# Recognition of an XRE family regulator by a minibinder

The starting design was a minibinder of 92 residues, set against an XRE family transcriptional regulator from Gammaproteobacteria.

Target sequence: MHPADIKAALEKANSNQLEIARLCKVSDSCVNHIIYGRSTSRRIADVIAAKTGLPLSQLWPGRYEKTPRQAA

Starting binder: MKKLKKLTREEAIELMKKNKGDPKAGLKFHYEMFKFIFGREPTPEEFVEFVMEDQEDVIDAMLNGPEDFNPFELAPPGSKAVTPEEILKFLN

Here is the predicted structure of the unmutated complex.
Amino acid sequence: MHPADIKAALEKANSNQLEIARLCKVSDSCVNHIIYGRSTSRRIADVIAAKTGLPLSQLWPGRYEKTPRQAA
Amino acid sequence: MKKLKKLTREEAIELMKKNKGDPKAGLKFHYEMFKFIFGREPTPEEFVEFVMEDQEDVIDAMLNGPEDFNPFELAPPGSKAVTPEEILKFLN
């Protein structure tokens, strides 16, 4: 997905980058780097996926190819 | 500002070990994070993989990340590298 569409998906889920940063205990700029794919963090990516309800393969195609963990 | 020197994997691991922090507080944070993301408790194997994968992301950022990005920002403040043995002891 385009970074703008990822940000829009967060907004539609009544979330934002600031909330993601707080949940992960990282900076706003760090979350921005992850959204734009400048660095990888499976933990931060999984939080975004949980908030948006979208799979990692849709959010960042081909980037997080490890075996996904299943929700309960 | 001077670009960060490229690191070997061993140098990156050593920097993470020297980081000041409380590994018990960091492991508790990761445990609660897993439960938040997946809506369940991890198995011991899943938790070890979860924590070790997060450490690998920091190492990757040190080795291959943007020059202006501080790779320790990927982890909570005061995070410290842990071994699989330390992670398993936390779960006991």
């Amino acid at each position: 997905m385009h970074p703008a569409d990822i940000k829009a998906a967060l907004e539609k889920a009544n979330s934002n980058q600031l909330e993601i940063a707080r949940l992960c205990k990282v900076s706003d700029s760090c979350v921005n780097h992850i959204i734009y794919g400048r660095s990888t963090s499976r933990r931060i990516a999984d939080v975004i996926a949980a908030k948006t309800g979208l799979p990692l393969s849709q959010l960042w195609p081909g980037r997080y190819e490890k075996t996904p963990r299943q929700a309960a | 500002m001077k670009k960060l020197k490229k690191l070997t994997r061993e140098e990156a691991i050593e920097l993470m070990k020297k980081n000041k922090g409380d590994p018990k507080a960091g492991l508790k944070f990761h445990y609660e994070m897993f439960k938040f993301i997946f809506g369940r408790e991890p198995t011991p194997e899943e938790f070890v993989e979860f924590v070790m994968e997060d450490q690998e992301d920091v190492i990757d950022a040190m080795l291959n990340g943007p020059e202006d990005f501080n790779p320790f920002e990927l982890a909570p403040p005061g995070s410290k590298a842990v071994t699989p043995e330390e992670i398993l002891k936390f779960l006991n």

The binder's second helix lay across target L23 to K25 and R43 to V47, and reached the C-terminal tail around R69. Its third helix brought acidic side chains to target R42, R43 and R69, while a later loop covered target C30, H33 and I34.

Nothing here was measured: all structures and outcomes were computed. Each variant was made from the best design so far, the incumbent, and compared with it.

## Variant 1

After the replacements F29W, M33F, F34L and P76N, the binder was predicted to hold the target more loosely than the incumbent did. The new aromatic rings in helix 2 reached target R43 and V47, but L34 lost target R69, and binder F50, D54 and position 76 no longer packed against target R43. Added bulk may have disturbed the fit around that arginine.

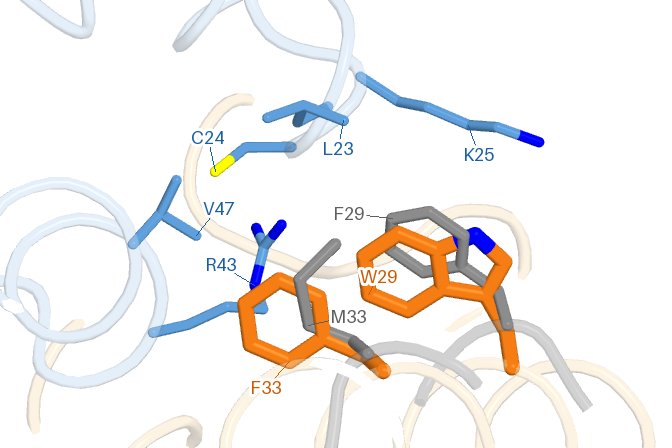
F29W and M33F near target C24, K25, R43 and V47, with old side chains gray, new ones orange and target residues blue. Dashes in these pictures mark polar contacts in a single prediction; the text goes by what most predictions agree on, which may be fewer bonds.

## Variant 2

Under F50Q and P77G, predicted binding was essentially unaffected. In helix 3, glutamine gave up the ring's packing against target R43 and R69. New hydrogen bonds from binder E53 to target T67 and binder D57 to target T40 may have compensated. The incumbent stayed.

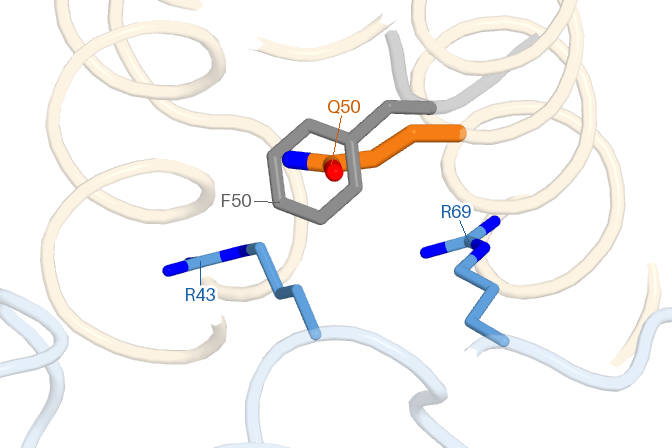
F50Q beside target R43 and R69.

## Variant 3

The complex bearing E49F was likely far looser than the incumbent's, and its geometry could not be modelled reliably. The helix 3 glutamate had only grazed target R69, so direct contact explained little. An acid may suit the neighborhood of the basic tail better than a bulky, uncharged ring.

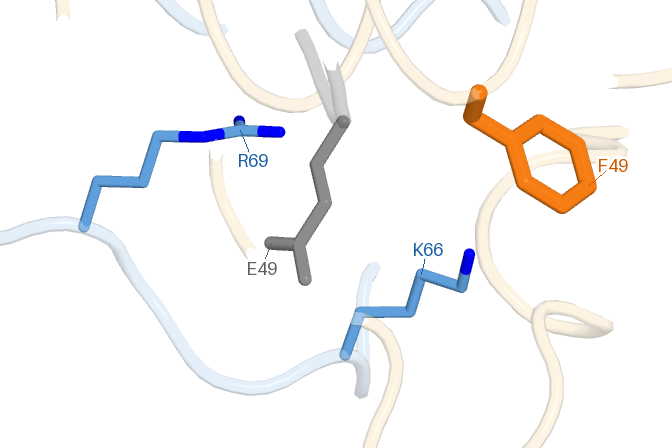
E49F near target K66 and R69, overlaid on the earlier pose.

## Variant 4

With F29E and D54I, the binder was expected to hold on far more loosely, and no dependable arrangement emerged. One replacement put a charge where a ring had covered target C24 and K25; the other removed the acid that formed a salt bridge with target R43. Either could have been responsible.

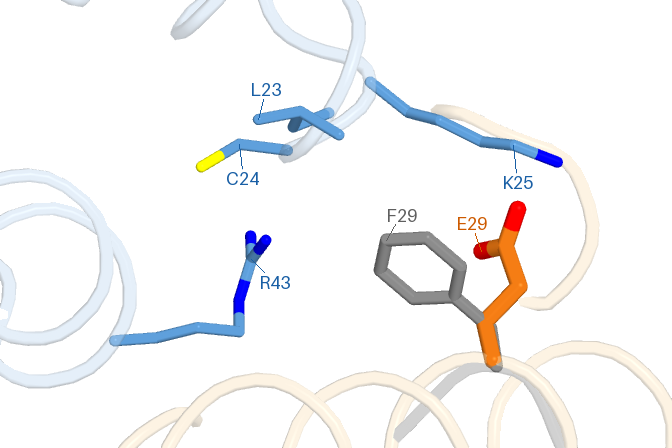
F29E near target C24, K25 and R43, overlaid on the earlier pose.

## Variant 5

Under F36W, F38L, D57E and D60E, computed binding was worse, with the binder's placement uncertain. Binder F36 had rested on target L23, F38 on target R69, and D57 had hydrogen-bonded to the backbone of target R42. Side chains of different size may have fitted these sites less well.

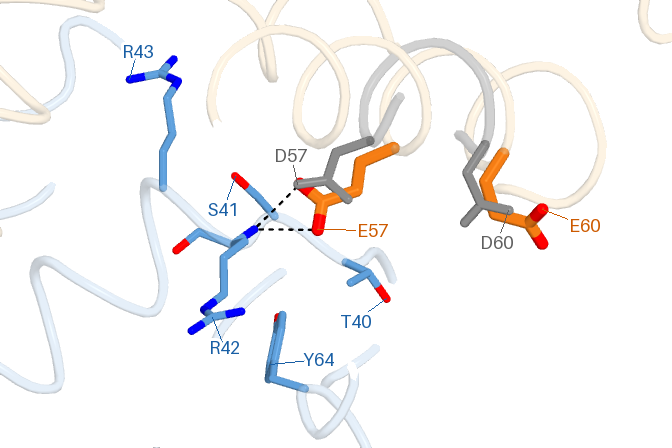
D57E and D60E near target T40, S41 and R42.

## Variant 6

The complex carrying F50Y, D54Q, L74S and P77Y was predicted to be much looser, and lacked a trustworthy model. Glutamine could not preserve the salt bridge to target R43, and serine offered little of the nonpolar surface that binder L74 had laid on target C30 and I34. Both were plausible costs.

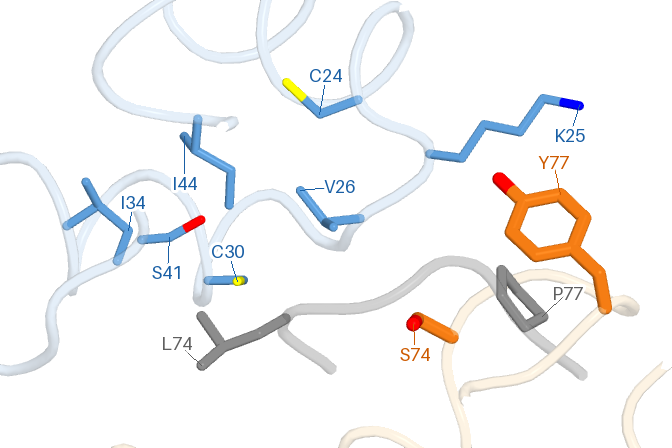
L74S and P77Y near target K25, C30 and I34, overlaid on the earlier pose.

## Variant 7

After F29Y, M33R, I37M and A75F, the predicted grip was far weaker and the docking unresolved. Binder M33 had packed against target R43, so an arginine there risked repulsion. The helix 2 contacts with target C24, K25, D46 and V47 were also at stake.

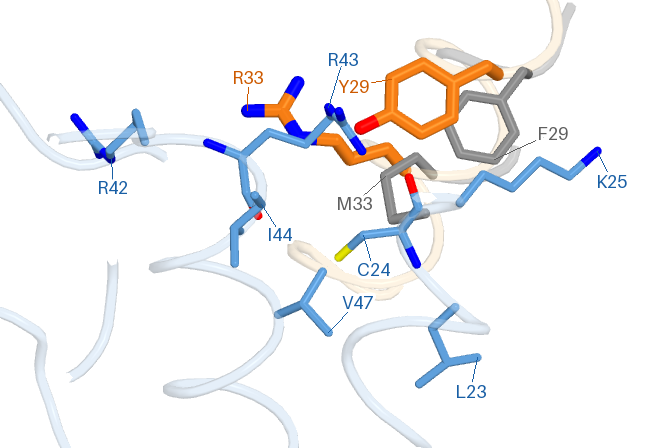
F29Y and M33R near target C24, K25 and R43, overlaid on the earlier pose.

## Variant 8

Under M33Q, F69L, E73D and G78N, modelled binding was better, and this variant became the incumbent. Where methionine had merely packed against target R43, Q33 also hydrogen-bonded to it and to the backbone of target L23, and touched target V47. An amide, which both donates and accepts hydrogen bonds, plausibly suited this partly polar site.

In the binder's loop, L69 kept target C30 and H33 but released S39, D73 kept the hydrogen bond to target S27, and N78 made no lasting contact. Binder D68 gained a hydrogen bond to target H33. The gain could not be assigned to any one replacement.

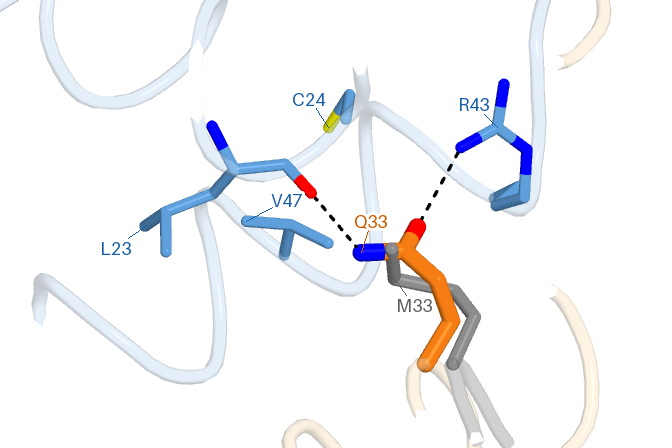
M33Q among target L23, C24, R43 and V47.

## Variant 9

The complex bearing P66S and P76W was likely no different in strength from the incumbent's, which was retained. Serine largely relinquished target H33 and R38, while tryptophan lay against target K25 instead of R43. Neither loop proline appeared indispensable.

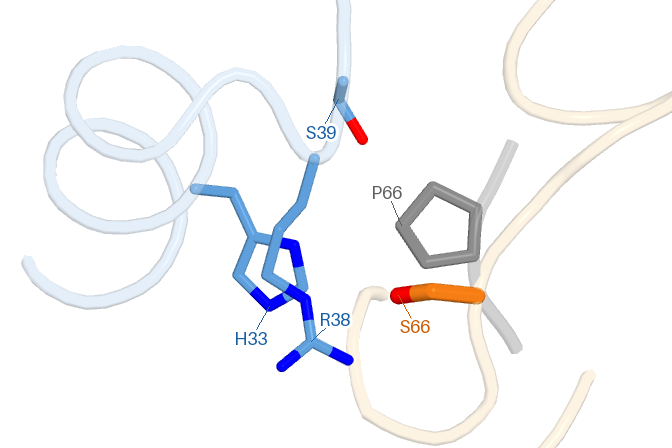
P66S beside target H33, R38 and S39.

## Variant 10

After D57R, P66G, L74F and P77A, the binder was predicted to hold on much more loosely, in no clearly defined position. Arginine brought positive charge toward target R42, and phenylalanine may have crowded the leucine's site on target C30 and I34. Losing both prolines could also have slackened the loop.

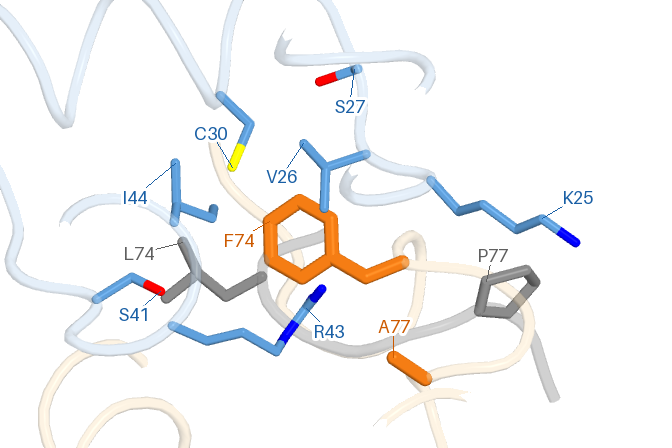
L74F and P77A near target K25, C30 and R43, overlaid on the earlier pose.

## Variant 11

Under F50E and P66V, expected binding was about the same, and the incumbent stood. Binder E50 traded packing on target R43 for a salt bridge with target R69, but sat near the like charge of target D46; these effects may have cancelled. Binder V66 kept target R38 and lost H33.

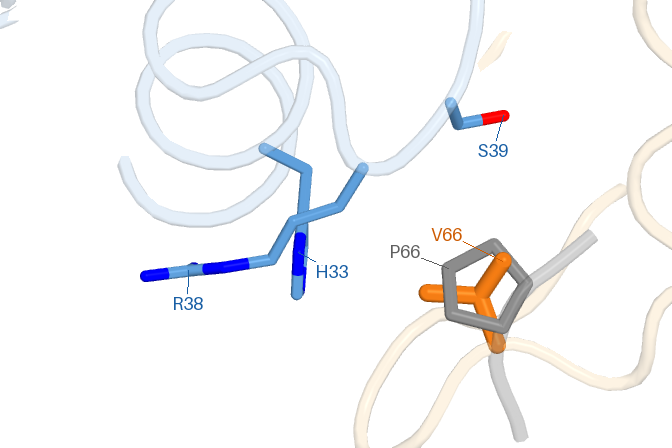
P66V beside target H33, R38 and S39.

## Variant 12

The complex with I37W, E53Y, D57S and P66Y was likely far looser, and no credible pose was obtained. Tryptophan may have been too large for the isoleucine's place on target D46 and V47. Helix 3 also lost acidic side chains facing the basic surface around target R42 and R69.

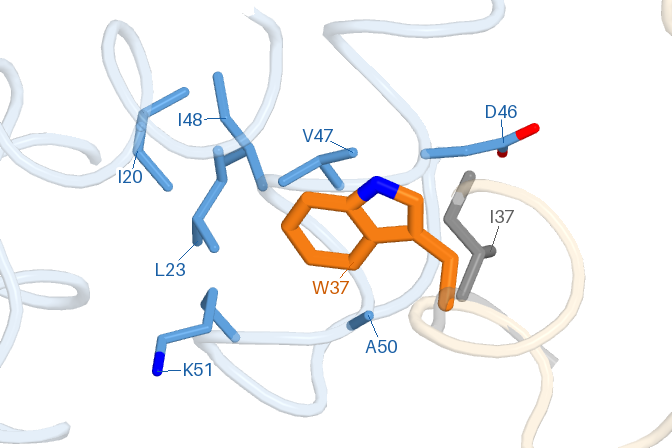
I37W near target L23, D46 and V47, overlaid on the earlier pose.

## Variant 13

After D57F, the binder was predicted to hold on about as tightly as the incumbent, which remained. The ring lost the hydrogen bond to the backbone of target R42 but spread across target T40, S41, R42, Y64 and P68. Wider packing apparently offset the polar contact without surpassing it.

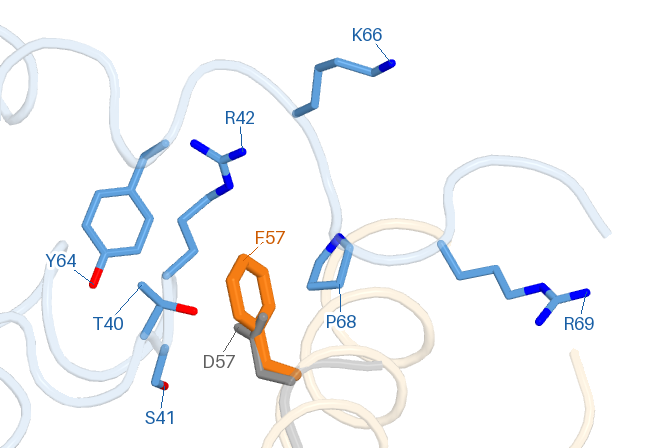
D57F among target T40, S41, R42, Y64 and P68.

## Variant 14

Under D60Y and A75L, predicted binding was far better, and both replacements were carried forward. Binder Y60, in helix 3, only brushed target S39 and T40, and L75, in the loop, stayed as marginal to target K25, V26 and R43 as alanine had been. Binder D57 gained a hydrogen bond to target T40, while D73 lost its bond to target S27. These contacts did not explain so large a gain; the larger side chains may have steadied the binder itself.

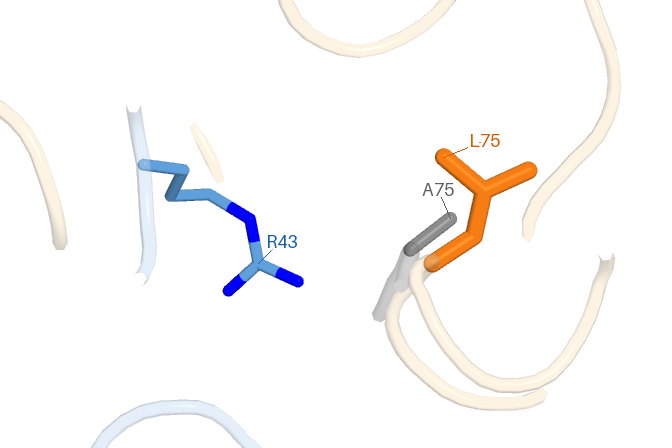
A75L near target R43.

## Variant 15

The complex bearing F29M and R40H was likely looser than the incumbent's. Methionine kept target K25 but lost C24. Histidine, shorter than the loop arginine it replaced, made none of its hydrogen bonds to the backbone of target Q70 and A71. Either loss could have mattered.

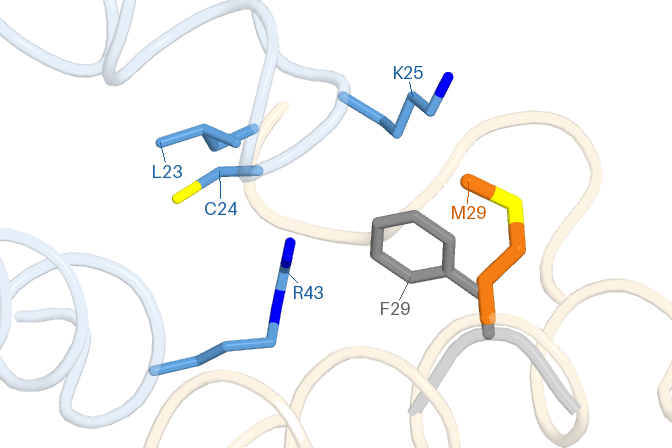
F29M near target L23, C24, K25 and R43.

## Variant 16

After N19K, the binder was expected to hold the target more tightly, and this variant became the incumbent. Neither side chain at this loop position made sustained contact with the target. A backbone hydrogen bond between binder F38 and target A72 reappeared, but the benefit was presumably indirect.

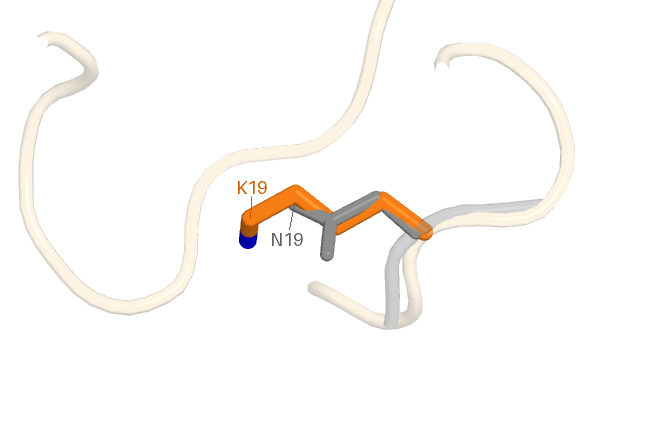
N19K, with no target residue close enough to be drawn.

## Variant 17

Under Q33M, Y60D, L69F and D73E, all returns to the starting residues, computed binding was far worse. Methionine lost the hydrogen bonds to target L23 and R43, and binder F38 and R40 lost contacts with the target's tail. Binder F69 regained target S39 and E73 regained target S27, apparently without making up the deficit. The result supported the reverted residues as a group.

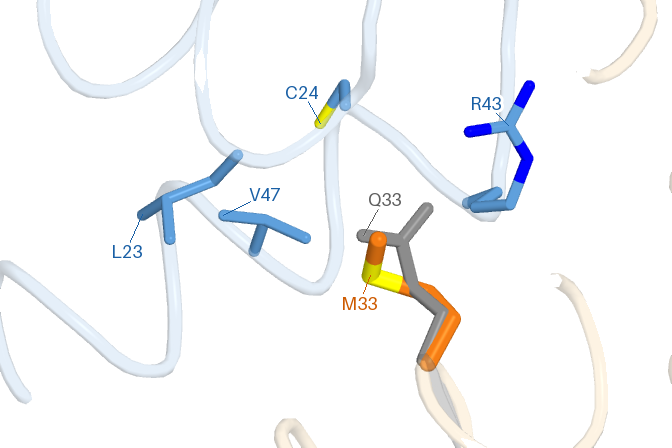
Q33M among target L23, C24, R43 and V47.

## Variant 18

The complex bearing K24E was likely as tight as the incumbent's, which was kept. This helix 2 position had no persistent target contact with either charge, consistent with its indifference to the reversal.

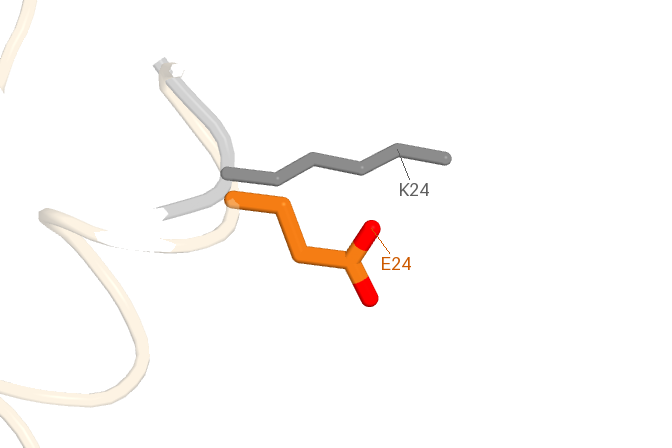
K24E, with no target residue close enough to be drawn.

## Variant 19

After F34V and R40V, the predicted hold was far looser, and the binder could not be placed with confidence. Binder F34 had packed against target R69, while R40 had hydrogen-bonded to the backbone of target Q70 and rested on A72. Short valines probably could not secure the tail in the same way.

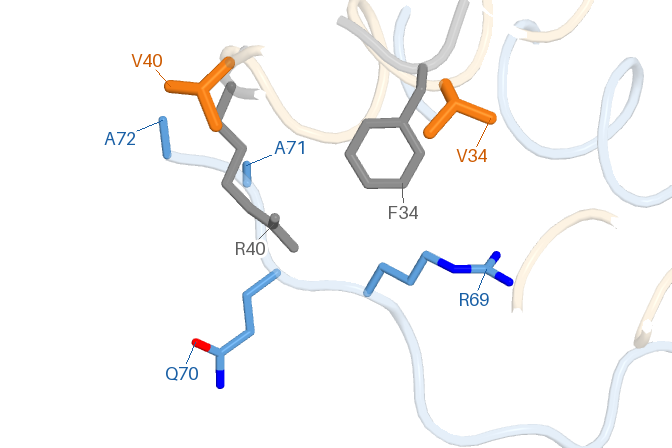
R40V and F34V near target R69 to A72, overlaid on the earlier pose.

## The final design and the target's preferences

The best design was variant 16, which carried N19K, M33Q, D60Y, F69L, E73D, A75L and G78N. It was predicted to bind far better than the start, through a confidently modelled interface.

Final binder: MKKLKKLTREEAIELMKKKKGDPKAGLKFHYEQFKFIFGREPTPEEFVEFVMEDQEDVIYAMLNGPEDLNPFDLLPPNSKAVTPEEILKFLN

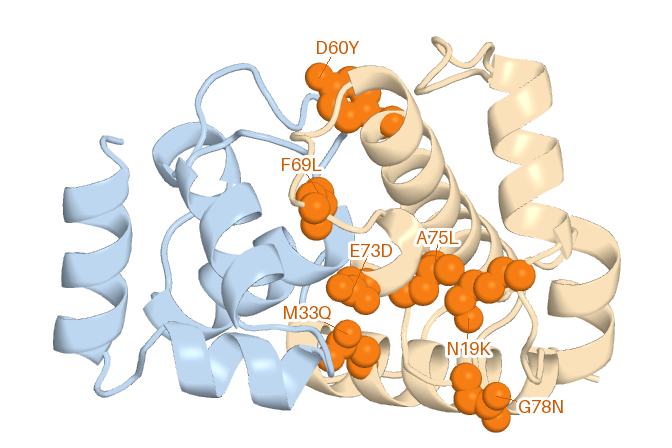
The final complex, with the target pale blue, the binder pale orange and side chains that differ from the start as orange spheres.

The predictions favored a binder that surrounded target R43 with a hydrogen-bonding amide at position 33 and an acid at 54. Nonpolar side chains flanked this center: binder F29 on target C24 and K25, I37 on target D46 and V47, and L74 on target C30 and I34. The target's tail was held by aromatic rings at binder 34 and 38, an acid at 53 and a long hydrogen-bond donor at 40. Most of these preferences were inferred from replacements made in groups.

Away from the main contacts, the predictions favored binder K19 and the pair Y60 and L75. Binder positions 24, 50, 57, 66 and 76 accepted some substitutions without gain. The changes to avoid, on this computed evidence, were phenylalanine in place of binder E49 and, less certainly, positive charge facing target R42 and R43, loss of the acid at binder 54, and shorter side chains against the tail.